Side-chain recognition between a minibinder and a Fido domain-containing protein

Target, a bacterial Fido domain-containing protein: MKEPHWLGESSVRVLHGLVVEVHGGDAALRDERRLAGALARPRQQFAYGDRTLTKLAATYAAGIVQGHPFVDGNKRTGFMAAAAFLELNGRSFEAPEVEVVLQTLGLAAGEVTEAQYAIWLEKHTRSIKAKPKKRRK

Starting binder, 69 residues: SEAEELLEEFRELVEAIEAGDNSKENVSEAWRVSYILAVIAAEEGASEELVEEFFRLHKEVGKRYFPFS

This is the structural model for those sequences.
């Protein structure tokens, strides 16, 4: 498989800003090193040979949800990072809201493993079909 | 830019939802466009004005309609 489009720190911080703007909470980044570490993990797994997009997405989610780089919004941000990573790489994710909440809370509590989260992501992920319409000028 | 095109698409979806066209399909598409826009805007280094409008639109519908609300 070809190298995926990776999420960077600036992208994840914008996603986090959306979470806090909409749902409230402290907007502070608690630990930049934890964020950097969370974002490095999927790249390390890819280099080591684990190249399934949904597994890489789950690694983004687990790194943020369990690593707590932000003061607030880690669960929502971790999920959004996984979903955004899949979309950027040609996979569309869509699941019932209740499942998103339960799976991500389970990941946070250690009740759902990173591997189990990846399987759930795969169940609800589809390839993006045709390209959209022409761009406006 | 790509971010500007996505912002226009997001605005149209948000406006439709606020006008009552809040089907599961429209809400799902708005949510998907919103997080892709966030990533693309960050990657392009989009203008402060674009980012502010994006946050405003997201705030209008996100709490009520998007997952994890």
């Amino acid at each position: 498989m070809k190298e995926p489009h990776w999420l960077g720190e600036s992208s994840v911080r914008v996603l986090h800003g959306l979470v806090v703007e909409v749902h409230g909470g402290d907007a502070a980044l608690r630990d930049e090193r934890r964020l950097a570490g969370a974002l490095a993990r999927p790249r390390q797994q890819f280099a080591y040979g684990d190249r399934t997009l949904t597994k890489l997405a789950a690694t983004y989610a687990a790194g943020i949800v369990q690593g707590h780089p932000f003061v607030d919004g880690n669960k929502r941000t971790g999920f959004m990072a996984a979903a955004a990573f899949l979309e950027l790489n040609g996979r569309s994710f869509e699941a019932p809201e209740v499942e998103v909440v339960l799976q991500t809370l389970g990941l946070a509590a250690g009740e759902v493993t990173e591997a189990q989260y990846a399987i759930w992501l795969e169940k609800h992920t589809r390839s993006i079909k045709a390209k959209p319409k022409k761009r406006r000028k | 830019s790509e971010a500007e095109e996505l912002l226009e698409e997001f605005r149209e979806l948000v406006e439709a939802i606020e006008a009552g066209d809040n089907s599961k399909e429209n809400v799902s598409e708005a949510w998907r466009v919103s997080y892709i826009l966030a990533v693309i805007a960050a990657e392009e280094g989009a203008s402060e004005e674009l980012v502010e409008e994006f946050f405003r639109l997201h705030k209008e519908v996100g709490k009520r309609y998007f997952p994890f609300s």

The site was largely helical. Binder helix 2 lay against target Leu7, Leu15, Phe79, Ala83, Ala84 and Leu88, and helix 3 against target Leu18, Glu21 and Val22. In the binder's tail, Phe68 reached target Arg76, Phe79, Val100 and Val101.

No experiments contributed here; all structures and binding effects were computational predictions. Each variant was made from, and compared with, the best design so far, called the template.

1. E43H with K59L rendered the binder far less sticky toward the target in the prediction. Binder Glu43 had hydrogen-bonded to target His5, and Lys59 had formed a salt bridge with target Glu21. The variant could not be placed reliably, and neither edit could be blamed alone.

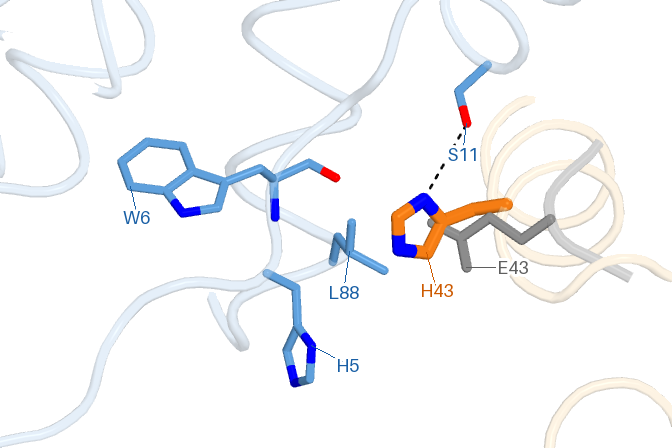
E43H beside target His5, Trp6, Ser11 and Leu88, with the old side chain gray, the new one orange and target residues blue. Only one of the repeated predictions is pictured each time, with dashes for its possible hydrogen bonds; the text goes by what most predictions agree on, which may be fewer bonds.

2. Once N22D and V51L were made, the modelled interaction was greatly strengthened. Neither binder position, 22 in a loop or 51 in helix 3, touched the target steadily before or after. Packing shifted elsewhere: binder Tyr35, Ala38 and Phe55 gained target Met80, Leu15 and Val14, respectively, while some other contacts lapsed, suggesting an indirect effect. Both edits entered the template.

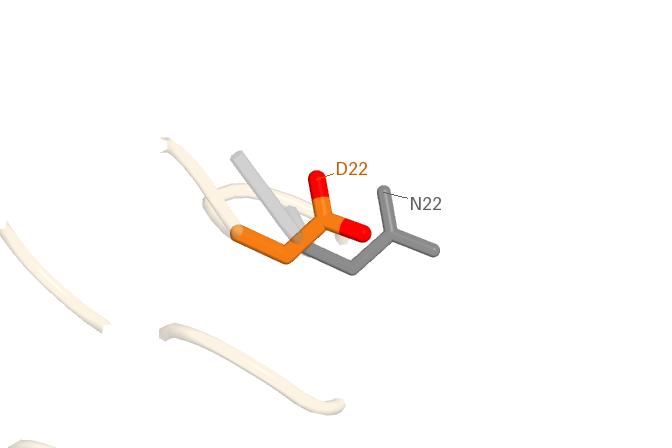
N22D, with no target residue near enough to be drawn.

3. When the binder took on E25Q and K59E, predicted binding hardly changed. Position 25 in helix 2 had no lasting target contact. Binder Glu59 still rested against target Glu21 despite their like charges, so a positive charge there seemed dispensable.

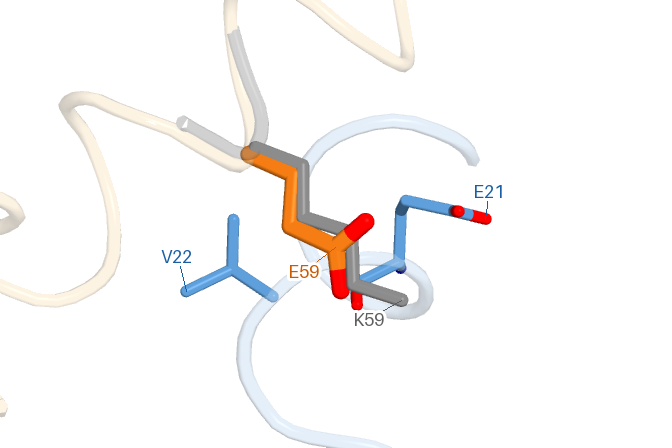
K59E with target Glu21 and Val22.

4. Predicted affinity with E9P was severely compromised. Binder position 9 had no stable target contact in either form, but proline lacks the amide hydrogen a helix needs and may have distorted helix 1. At the interface, among other shifts, binder Ala38 lost target Leu15 and Val39 lost target Leu88.

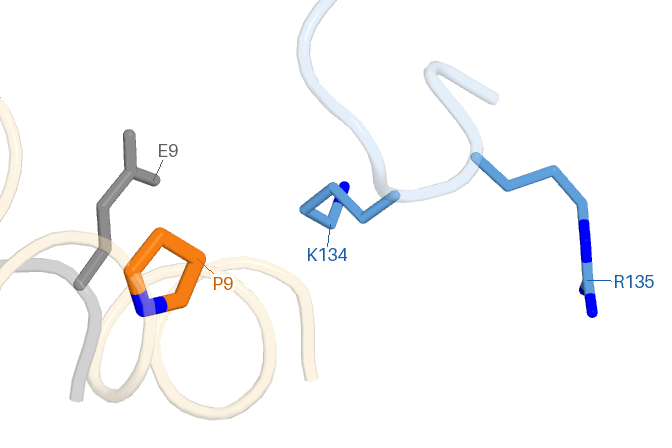
E9P with target Lys134 and Arg135.

5. In the presence of E12R and A42G, computed binding appeared enhanced. Position 12 in helix 1 made no regular target contact. In helix 2, Ala42 had packed against target Ser10 and Ser11, which glycine only grazed. Binder Ala38 and Leu51 gained target Val14, and Val39 formed a backbone hydrogen bond with target Ser11. Losing the methyl perhaps allowed a closer approach, though neither edit was tested alone. Both were carried forward.

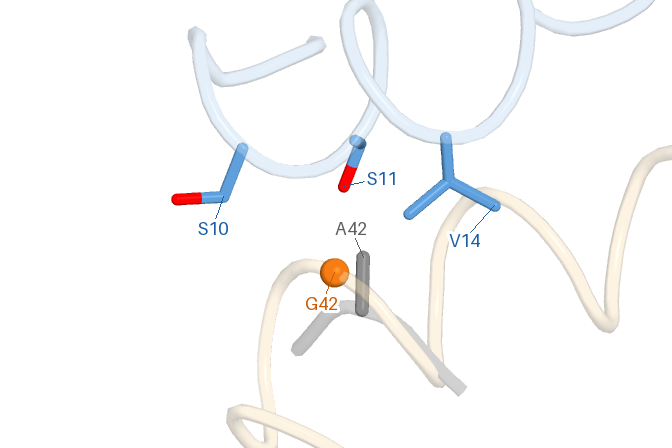
A42G with target Ser10, Ser11 and Val14.

6. K63E left the binder about as sticky as the template in the model. Lysine and glutamate alike only brushed target Val22 from helix 3, so the charge reversal probably had little to act on.

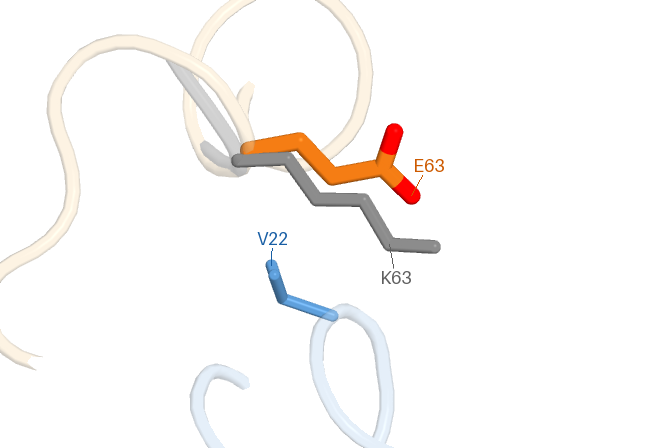
K63E with target Val22.

7. After E5R and F55A were made, the predicted interaction was preserved. Position 5 in helix 1 did not engage the target. In helix 3, Phe55 had covered target Val14, Gly17, Leu18 and Glu21; alanine kept only the last, while binder Lys59 gained target Val22. The ring seemed less important than its footprint suggested.

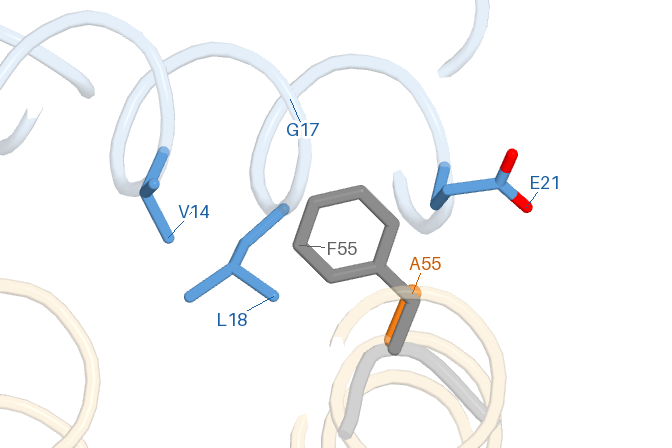
F55A with target Val14, Gly17, Leu18 and Glu21.

8. Giving the binder A38F brought a large predicted loss of binding. The methyl of Ala38, in helix 2, had nestled against target Val14 and Leu15. Phenylalanine yielded no dependable bound arrangement, probably because the ring had no room.

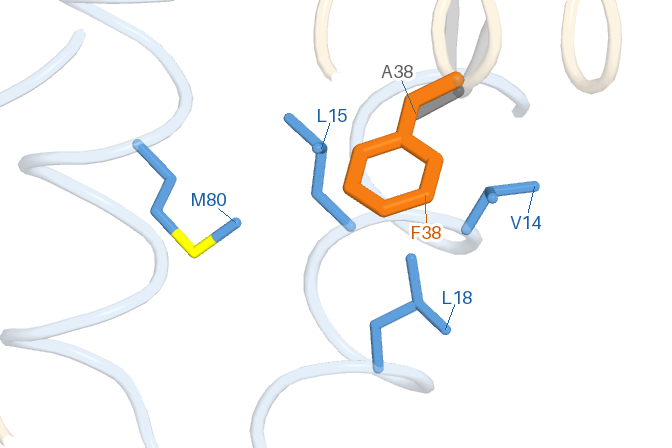
A38F with target Val14, Leu15, Leu18 and Met80.

9. Computed affinity with Y35V was essentially unaltered. In helix 2, Tyr35 had lain against target Met80, Ala83 and Ala84, whereas valine met target Leu15, Ala84 and Glu87. Binder Trp31 picked up target Met80, possibly compensating for the missing ring.

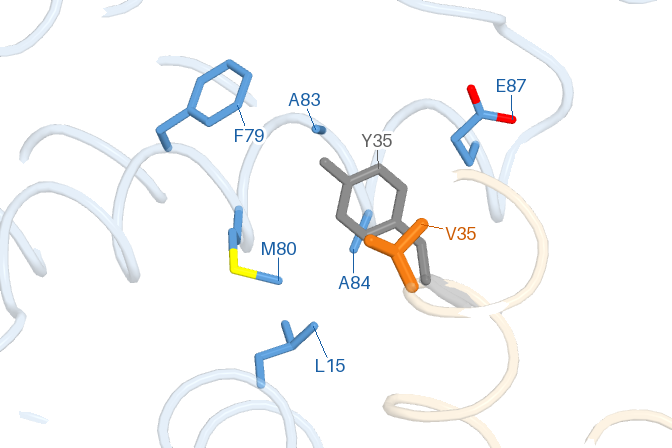
Y35V with target Leu15, Met80, Ala83, Ala84 and Glu87.

10. With S69A present, modelled binding appeared unaffected. The binder's last residue gave up a backbone hydrogen bond to target Glu97, and binder Phe66 left target His23 and Met80. These tail contacts apparently contributed little.

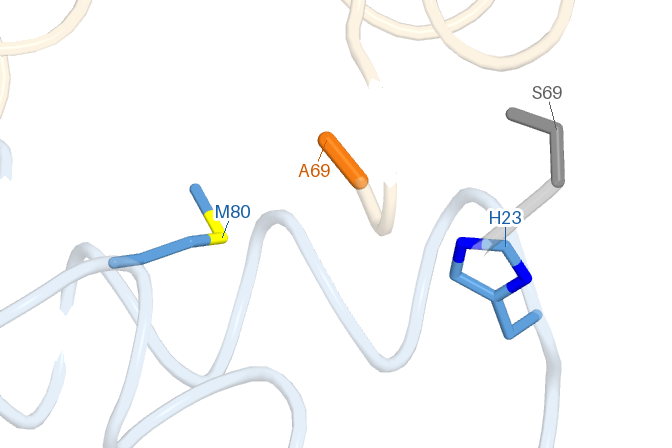
S69A near target His23 and Met80, with the old binder laid onto the new pose.

11. F55A with K63E made the binder neither more nor less sticky by prediction. Binder Ala55 only skimmed target Leu18 and Glu21, Glu63 lost the faint touch on target Val22, and Lys59 came off target Glu21. This stretch of helix 3 again seemed tolerant.

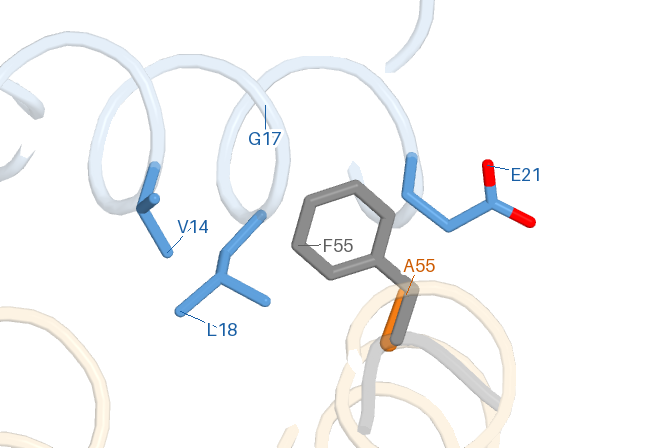
F55A with target Val14, Gly17, Leu18 and Glu21.

12. Once F55N was made, the computed interaction stayed level with the template's. Of the ring's partners, asparagine retained only target Glu21, which also formed a salt bridge with binder Lys59. Position 55 apparently did not require a hydrophobic side chain.

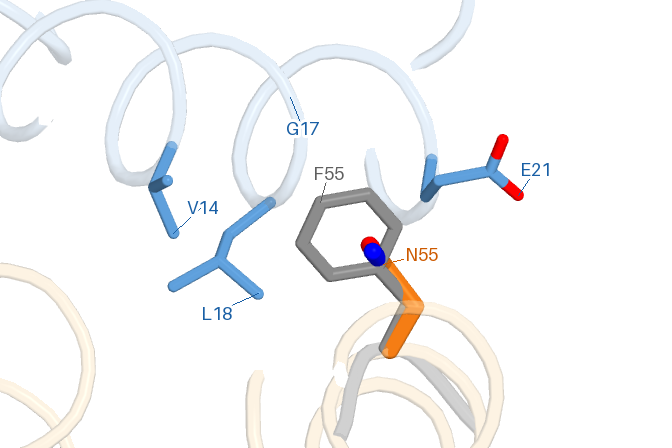
F55N with target Val14, Gly17, Leu18 and Glu21.

13. When the binder took on A38T, the result was a predicted loss of binding. Threonine kept alanine's contacts with target Val14 and Leu15, but binder Phe54 lost target Val14, among other shifts. A branched, hydroxyl-bearing side chain probably fitted this close, nonpolar spot less well.

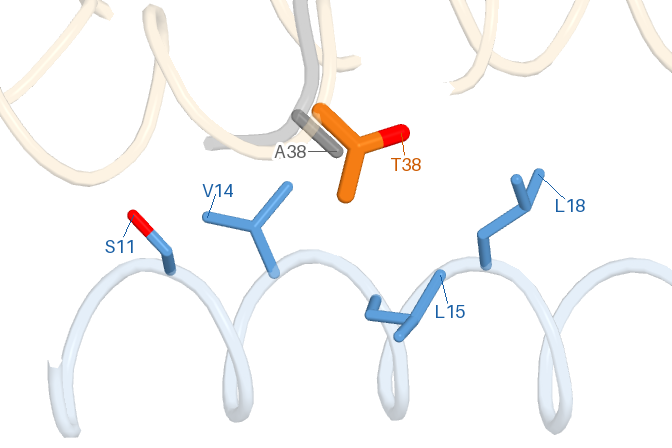
A38T with target Ser11, Val14, Leu15 and Leu18.

14. Expected affinity with R32H and A38Y was heavily compromised. In helix 2, Arg32 had leaned on target Glu87, and Ala38 on target Val14 and Leu15; the variant gave no trustworthy pose. Crowding at position 38 would agree with A38F, although R32H may have contributed.

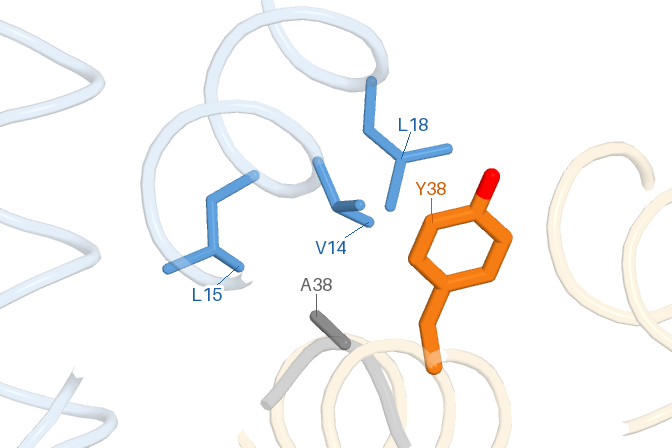
A38Y with target Val14, Leu15 and Leu18.

15. In the presence of A38N and K63E, predicted binding appeared sharply diminished. Binder Asn38 still met target Val14 and Leu15, but Val39 lost its packing on target Ser11, and Glu43 its hydrogen bond to target His5. Since K63E alone had been neutral, the larger, polar residue at 38 was the likelier cause.

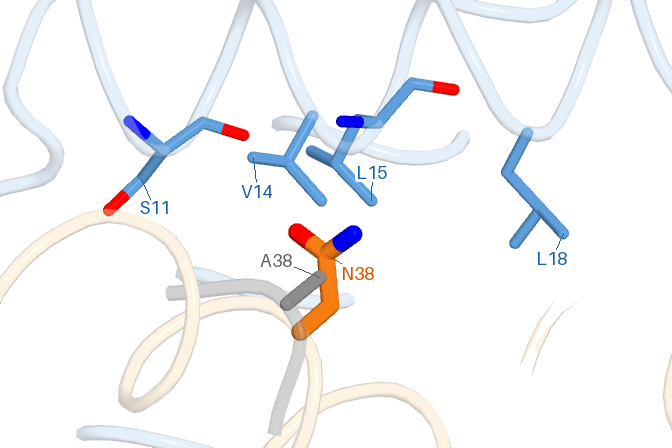
A38N with target Ser11, Val14, Leu15 and Leu18.

16. F55N with S69N left the binder's modelled stickiness much the same. Binder Asn55 again kept only target Glu21. Binder residue 69 traded its backbone hydrogen bond to target Glu97 for glancing contact with target Val22 and His23, consistent with the earlier tolerance at both positions.

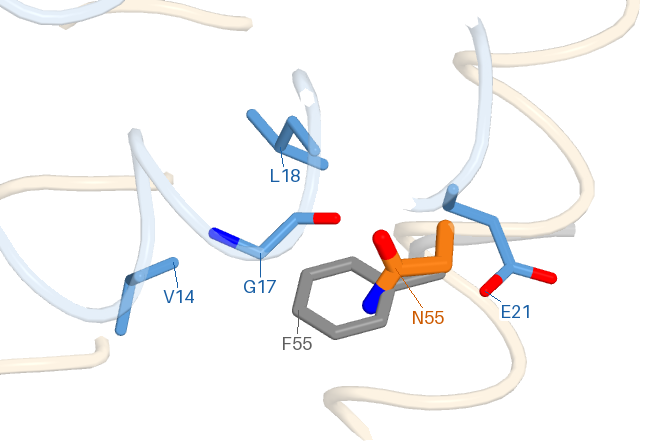
F55N with target Val14, Gly17, Leu18 and Glu21.

17. Once Y35L was made, the predicted interaction was strengthened. Leucine kept target Ala83 and Ala84 and released Met80, while binder Trp31 gained target Phe79. Valine had brought no benefit, so leucine's reach and shape probably mattered more than removal of the ring. The edit joined the template.

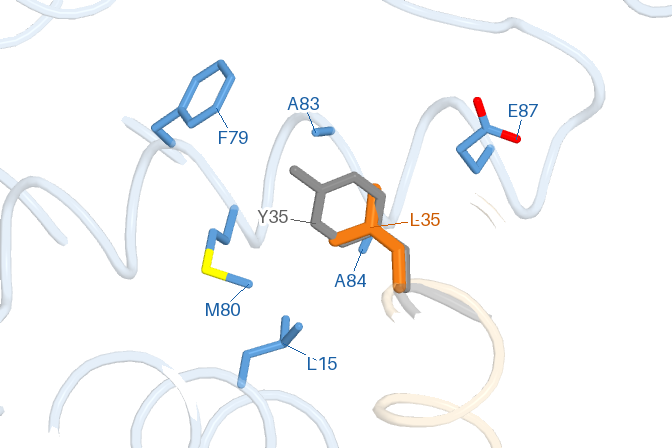
Y35L with target Phe79, Met80, Ala83 and Ala84.

18. Giving the binder L50F and G62A produced no appreciable change in computed binding. In helix 3, position 50 made no persistent target contact. Binder Ala62 packed against target Val22, which glycine had scarcely reached, but binder Lys63 lost that same partner, perhaps an even exchange. Neither edit was kept.

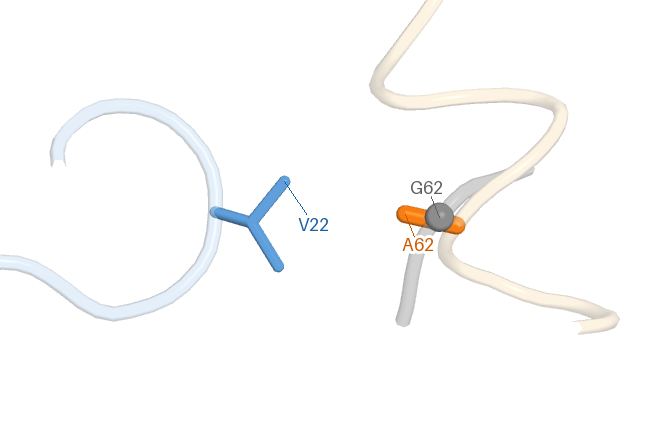
G62A with target Val22.

The best design of the series carried E12R, N22D, Y35L, A42G and V51L. It ranked far above the start in predicted binding, and its interface was modelled with confidence.

Final binder: SEAEELLEEFRRLVEAIEAGDDSKENVSEAWRVSLILAVIAGEEGASEELLEEFFRLHKEVGKRYFPFS

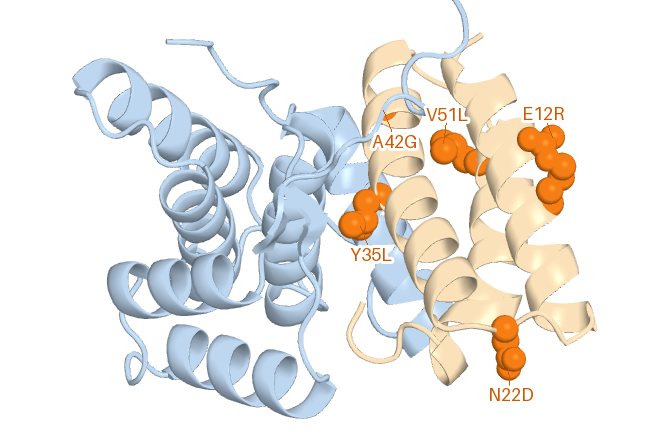
The final complex, with the target pale blue, the binder pale orange and side chains differing from the start as orange spheres.

The predictions favored a close fit of binder helix 2 against the target's nonpolar surface. The clearest preferences were alanine at 38, facing target Val14 and Leu15, and leucine at 35, facing target Ala83 and Ala84. Binder Gly42 and Leu51 were also favored, though each arrived with a second edit.

Binder Trp31, Val39, Phe54, His58 and Phe68 supplied further packing but were never varied, and the hydrogen bond from Glu43 to target His5 was never tested alone. Binder positions 55, 63 and 69 tolerated changes of size or charge, and 59 accepted glutamate. The changes to avoid, by these predictions, were proline within helix 1, the pairing of E43H with K59L, and larger side chains at 38, whether aromatic or polar.